User: The target is protein unc-119 homolog B: MSGSNPKAATAGSQAGPGGLVAGKEEKKKAGGGVLNRLKARRQGPPHTPDDGSGAAVTEQELLALDTIRPEHVLRLNRVTENYLCKPEDNVYSIDFTRFKIRDLETGTVLFEIAKPCISDQDQDAEEESVDVDISVGRFVRYQFTPAFLRLRTVGATVEFTVGDRPVTGFRMIERHYFRERLLKTFDFDFGFCIPSSRNTCEHIYEFPQLSEDVIRLMIENPYETRSDSFYFVDNKLVMHNKADYAYNGGQ

The starting design is an 86-residue minibinder: MSKLYEIRIPLGGETIEAVKEVKEEYPSLSEKEAHLLAFYYIIKYSDKVSDENRKEIKKFLEKYNISVEYDISLSEDGTLKLNINL

The predicted pose of the binder on its target:
Amino acid sequence: MSGSNPKAATAGSQAGPGGLVAGKEEKKKAGGGVLNRLKARRQGPPHTPDDGSGAAVTEQELLALDTIRPEHVLRLNRVTENYLCKPEDNVYSIDFTRFKIRDLETGTVLFEIAKPCISDQDQDAEEESVDVDISVGRFVRYQFTPAFLRLRTVGATVEFTVGDRPVTGFRMIERHYFRERLLKTFDFDFGFCIPSSRNTCEHIYEFPQLSEDVIRLMIENPYETRSDSFYFVDNKLVMHNKADYAYNGGQ
Amino acid sequence: MSKLYEIRIPLGGETIEAVKEVKEEYPSLSEKEAHLLAFYYIIKYSDKVSDENRKEIKKFLEKYNISVEYDISLSEDGTLKLNINL
């Protein structure tokens, strides 16, 4: 799972714990870095490297395409202002139901959210919290502490279900920016999902080494760190999630 | 230590045709993935699968995820074999 959460959908209506805030218009729009772990089955074939050194493209140019492909989003040079696909483009009914972040150095669970299967019980998420727009499900606002920026690697576990269609070549490209600076691009393959299945995998995020000046600015400027998560099936964009981030502990 | 569950579906020609159709529709799938998808379609749609086999395989599908190690193969007589490492 990216710094943008997929919508935490529930069977009953809105995703996730019913007590979580769903505020699409909240200013707290709502990072990290991940490496794929080889111990968790390799998530797909290697991609041809594309470091984004080709000609940049605008989101308006992408919106004019019949089909948006991975190579297109890799050439974006800023977070998009608009969603590049509609919610109904998710013709595979991919539905993310759980997201967990753990510190891989210590094994400590730093954050976990899941759709309720039972009544919501006492949840303690004071240091790490997520604002989710449950009614739309495509935007997340993260509130992390400054210590989060000092982590080296985290494991991000996602759980999702798929509908009645097989999902092939399922891939996520997630790009993180502070203001106009691209901090990191993550490119993760989920691979093949059998129809009607519930899938769990862990992505390993290796955080970029940021200068102390950048870290200070990110802490002092909440929600100016933003991400786009683009999801593809067979190299066709089907989902687009957005997030923004604070690292000031909610101060 | 792995544990293996072996599930066999001996439907002969129906199995062979299902694998063929999956490979034609989804040519990017690996052999293993194509066999698993064919296995799913046979379980879901064939009226020749016994209720017991269907029940056993539904139990597997409820626990399937990308991280579960499995092996699936098609023998020449059309038997799909699914072995699961838990």

How does it sit on the target?

Expert: Binder helix 2 lays E33, L36, L37 and Y40 across a largely nonpolar patch of target loop residues: P166, F192, I194 and P195. Binder Y26 and L29 approach from a loop, and L61 from helix 3, while binder Y64, N65 and I66 meet target strand residues S197, T200 and N199, respectively. Every structure and outcome here is a computed prediction, not a laboratory measurement.

User: Does K32L in the binder cost us any binding?

Expert: Yes, binding is predicted to weaken. Binder K32, on helix 2, has no consistent target partner, yet the leucine variant cannot be placed reliably. The contacts do not explain the loss.

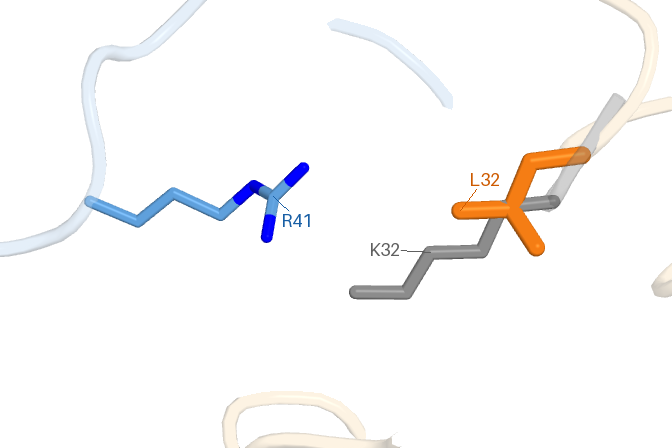
K32L is shown with target R41, with the old side chain gray, the new one orange and target residues blue. Only one of the repeated predictions is pictured each time, with dashes for its possible hydrogen bonds; a bond that most other predictions lack is treated as absent in the text.

User: With Y26M/S28H, is binding tightened or loosened?

Expert: Greatly loosened, by the prediction. In the binder loop, Y26 rests against target P166, while S28 has no stable contact. The variant has no dependable pose. Losing an aromatic ring against proline could be responsible, but the two substitutions cannot be separated.

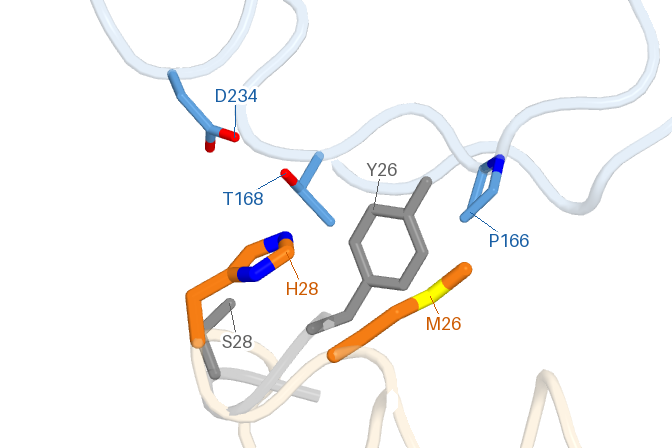
Y26M/S28H is shown with target P166, T168 and D234.

User: Would L37I make the binder better?

Expert: Probably not; predicted binding is far worse. Binder L37, on helix 2, touches target P166, F192 and P195, and with isoleucine the placement becomes uncertain. Isoleucine is just as greasy but branches nearer the backbone, which suggests that shape matters here.

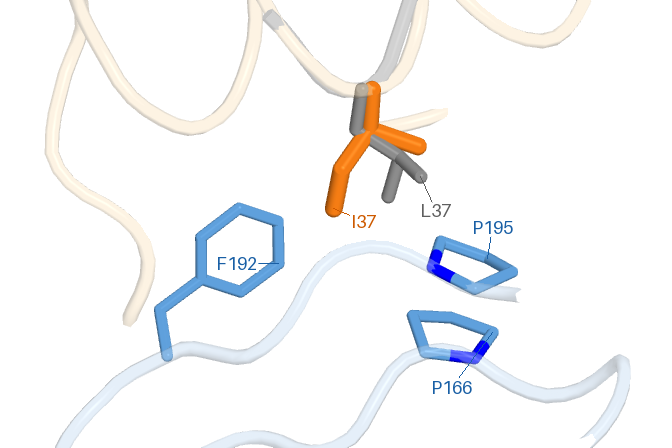
L37I is shown with target P166, F192 and P195.

User: Does E33K bind more tightly or more loosely than the current lead?

Expert: Far more loosely, as modelled, so the starting design remains the current lead. Binder E33, on helix 2, lies against target F192, whereas the lysine variant finds no convincing position. Reversing the charge may be unfavorable, though no salt bridge appears to account for it.

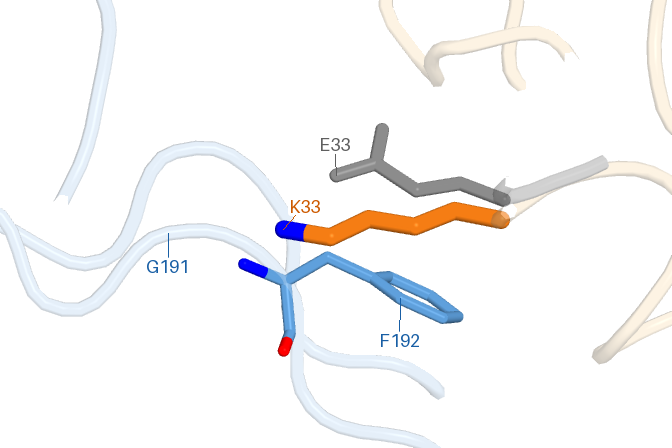
E33K is shown with target G191 and F192.

User: Does I57F/I66L cost us anything?

Expert: No, it gains predicted binding and becomes the current lead. On binder helix 3, I57 has no regular contact, while F57 grazes target I194. Binder loop residue 66 moves from target N199 to C201, a plausible nonpolar partner for leucine. The pose shifts, and binder L61 gains a backbone-to-backbone hydrogen bond with target R198. Neither substitution can take sole credit.

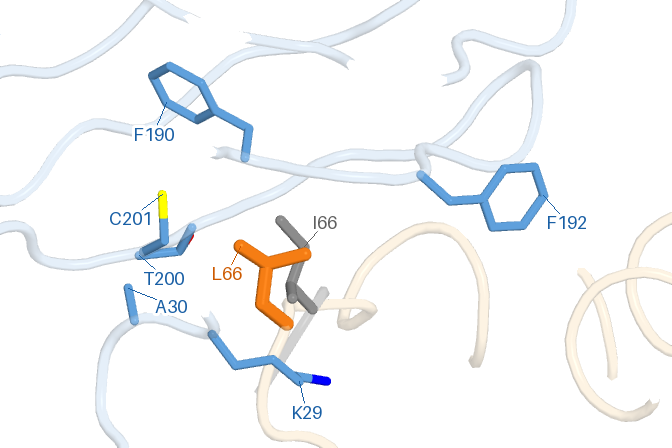
I66L is shown with target F190, F192, T200 and C201.

User: With L61D, is binding tightened or loosened?

Expert: Loosened, according to the prediction. Besides its backbone bond, binder L61 packs against target I194 and S197. Aspartate only skims target S196, S197 and R198 in an altered pose. Its short, charged side chain probably cannot make up for the lost packing.

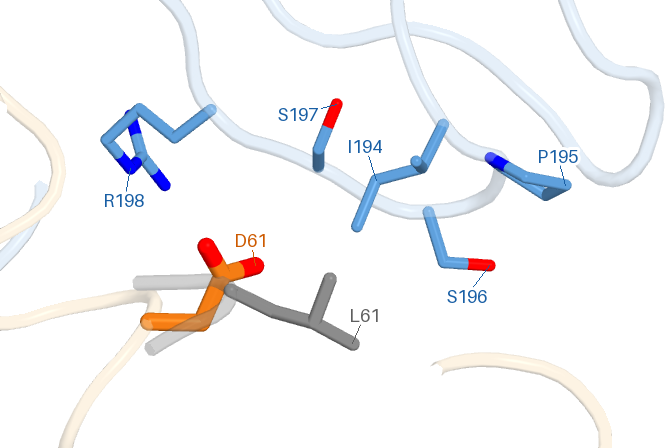
L61D is shown with target I194 through R198.

User: Would E25W improve the binder?

Expert: Probably not; computed binding looks unchanged. Binder E25, on helix 1, brushes target K7, and tryptophan finds no lasting partner as the pose adjusts. A large ring seems to add little without a surface to cover.

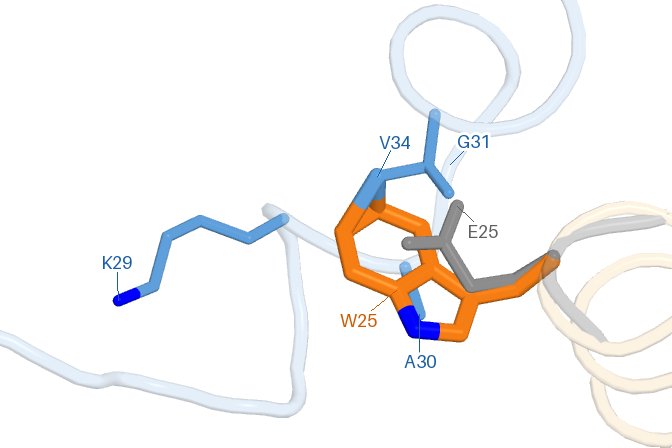
E25W is shown with target K29, A30, G31 and V34.

User: Is E25L/Y40R tighter or looser than the current lead?

Expert: Much looser, in the prediction. Binder E25 is peripheral, but Y40 on helix 2 lies against target I194, P195 and S196 and hydrogen-bonds to S196. The variant cannot be positioned with confidence. Since position 25 tolerates tryptophan, trading the tyrosine ring for a charge is the likelier cause, though it is not isolated.

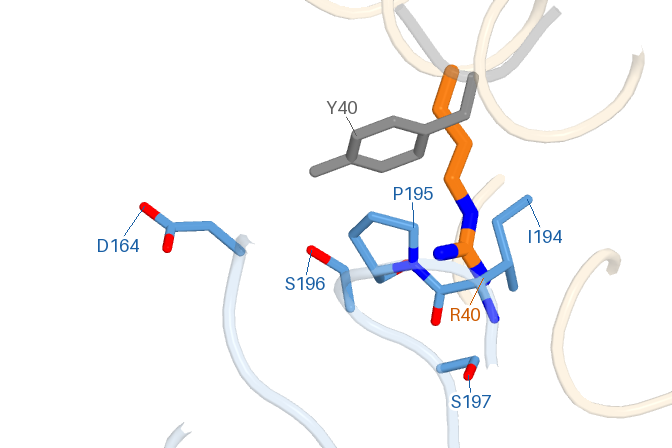
Y40R is shown with target D164, I194, P195 and S196.

User: Does S28A cost any binding?

Expert: No cost; predicted binding holds, and the current lead stays. Binder loop residue S28 just reaches the target's E25. Alanine loses that touch as the pose moves, so the hydroxyl appears dispensable.

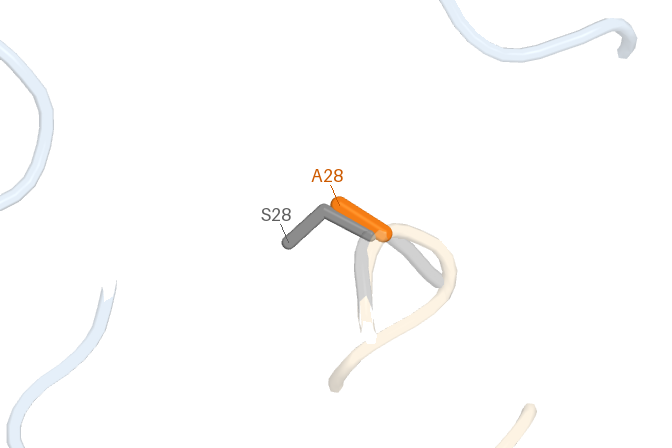
S28A is shown with no target residue near enough to draw.

User: Does P27S tighten or loosen binding?

Expert: Seemingly neither, as modelled. Binder loop residue P27 glances off target A9, while serine makes no steady contact in a shifted pose. Proline's rigidity does not seem essential here.

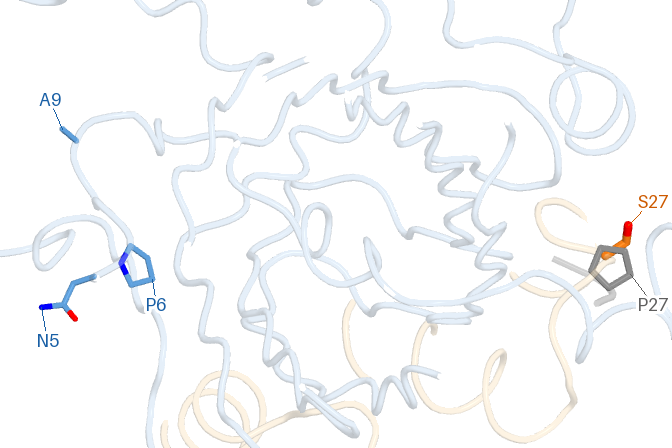
P27S is shown with target N5, P6 and A9.

User: Would E33W/S67Y make the binder better?

Expert: Probably not; expected binding is about the same, so neither is kept. Binder W33 retains the contact with target F192 and adds I194, and the shifted pose brings binder Y26 against target T168. Binder loop position 67 has no firm contact before or after. Extra contacts evidently need not improve a design.

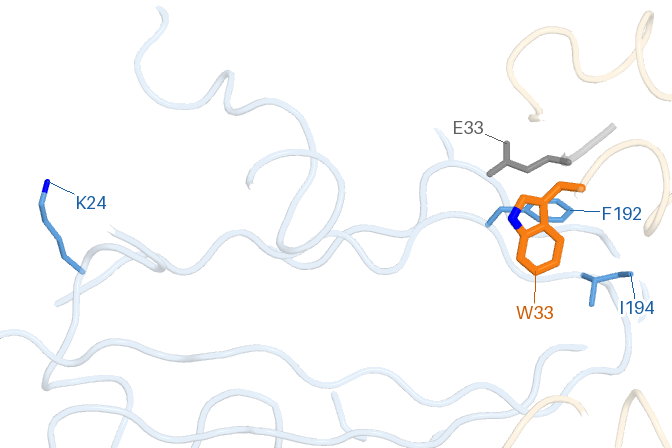
E33W is shown with target K24, F192 and I194.

User: Does L29K/Y40E bind more tightly or more loosely than the current lead?

Expert: Far more loosely, by the prediction. Binder L29 covers target F192, and binder Y40 covers target I194 through S196. With both replaced, no reliable pose emerges. Charges probably suit this nonpolar surface poorly, but the pair does not reveal each one's share.

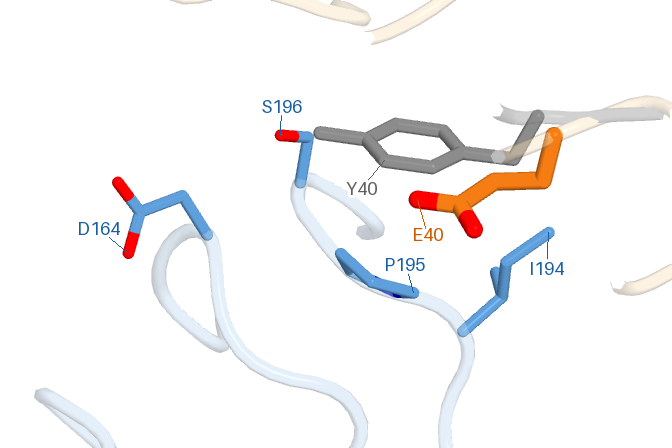
Y40E is shown with target D164, I194, P195 and S196.

User: Does L29K alone cost us binding?

Expert: Yes, a large loss is predicted. The binder loop gives up its leucine against target F192, and placement is again uncertain, plausibly because lysine's charge is costly to bury. This substitution is damaging enough by itself, which leaves the effect of Y40E unknown.

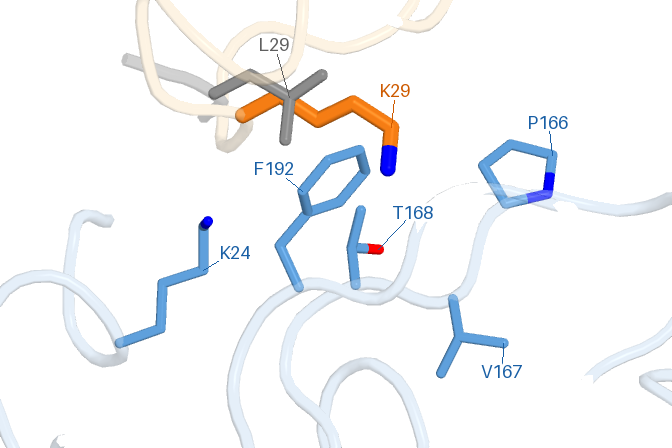
L29K is shown with target P166, V167, T168 and F192.

User: With L61Q, is binding tightened or loosened?

Expert: Tightened, as computed, making this the current lead. Binder Q61 gives up leucine's packing on target I194 and S197, keeps the backbone bond with R198, and hydrogen-bonds to the backbone of P195. Glutamine is longer than aspartate, neutral and able to donate a hydrogen bond, which may explain their opposite outcomes.

In the new pose, binder F60 meets target I194, and binder Y64 forms a backbone bond with target R198. Binder Y40 loses its contact with target I194 and its hydrogen bond to S196.

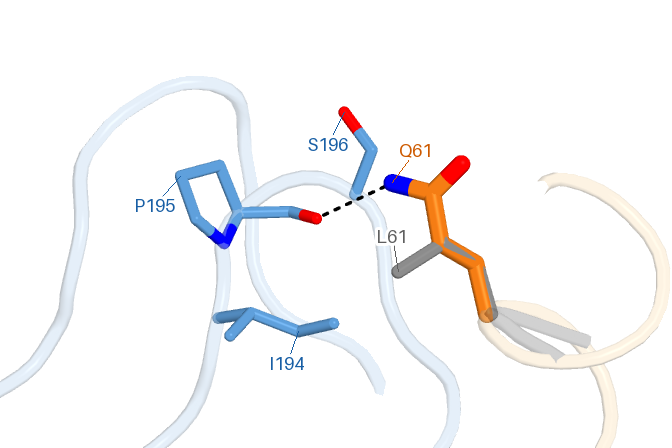
L61Q is shown with target I194, P195 and S196.

User: Would Y64G improve the binder?

Expert: Probably, yes; predicted binding is far better, and this becomes the current lead. Binder loop residue 64 stops packing against target N199 but keeps its backbone bond with R198. As the binder resettles, its Q61 packs against target S197, and its N65 hydrogen-bonds to the backbone of target F192 and I194. Glycine's small size and flexibility may let these neighbors fit more closely.

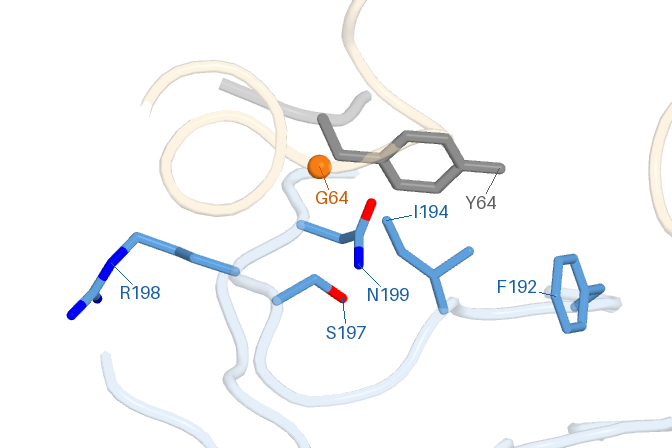
Y64G is shown with target F192, I194, S197, R198 and N199.

User: Is N65F tighter or looser than the current lead?

Expert: Looser, in the prediction. Binder F65 still touches target I194 but lacks asparagine's hydrogen bonds to the target backbone. The pose changes, binder loop residues 65 and 66 lose their backbone bonds to target N199, and binder F60 leaves target I194. A new contact between binder L66 and target F160 apparently cannot compensate.

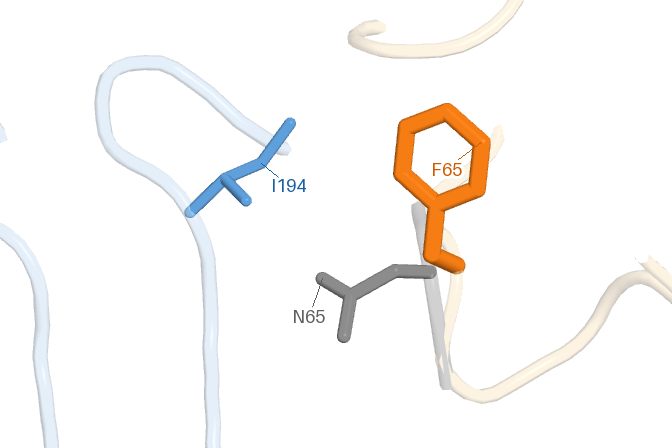
N65F is shown with target I194.

User: Which design is best overall?

Expert: The one carrying I57F/L61Q/Y64G/I66L, which has a confidently modelled interface and is predicted to bind far better than the start.

Its sequence is: MSKLYEIRIPLGGETIEAVKEVKEEYPSLSEKEAHLLAFYYIIKYSDKVSDENRKEFKKFQEKGNLSVEYDISLSEDGTLKLNINL

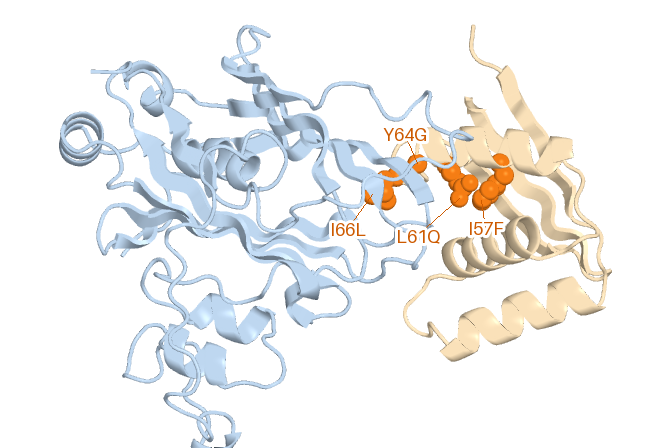
The whole complex shows the target in pale blue and the binder in pale orange, with side chains that differ from the start as orange spheres.

User: What does this target want from a binder?

Expert: The predictions favor nonpolar cover over target P166, F192, I194 and P195, supplied by binder Y26, L29, L36, L37, Y40, F57 and F60. Leucine is strongly preferred to lysine at binder position 29 and to isoleucine at 37. The tyrosines at 26 and 40 look worth keeping, though that evidence comes from paired substitutions, as does the support for F57 and L66.

They also favor hydrogen bonds along target F192 through T200. On the binder, that means neutral amides at 61 and 65, glycine at 64, and S67 reaching the backbone of target T200, with binder L66 nestled against target F190, C193 and C201.

The peripheral substitutions E25W, P27S and S28A offer little. For predicted binding, avoid lysine at binder positions 29 and 33, leucine at 32, aspartate at 61, and bulky rings at 64 and 65.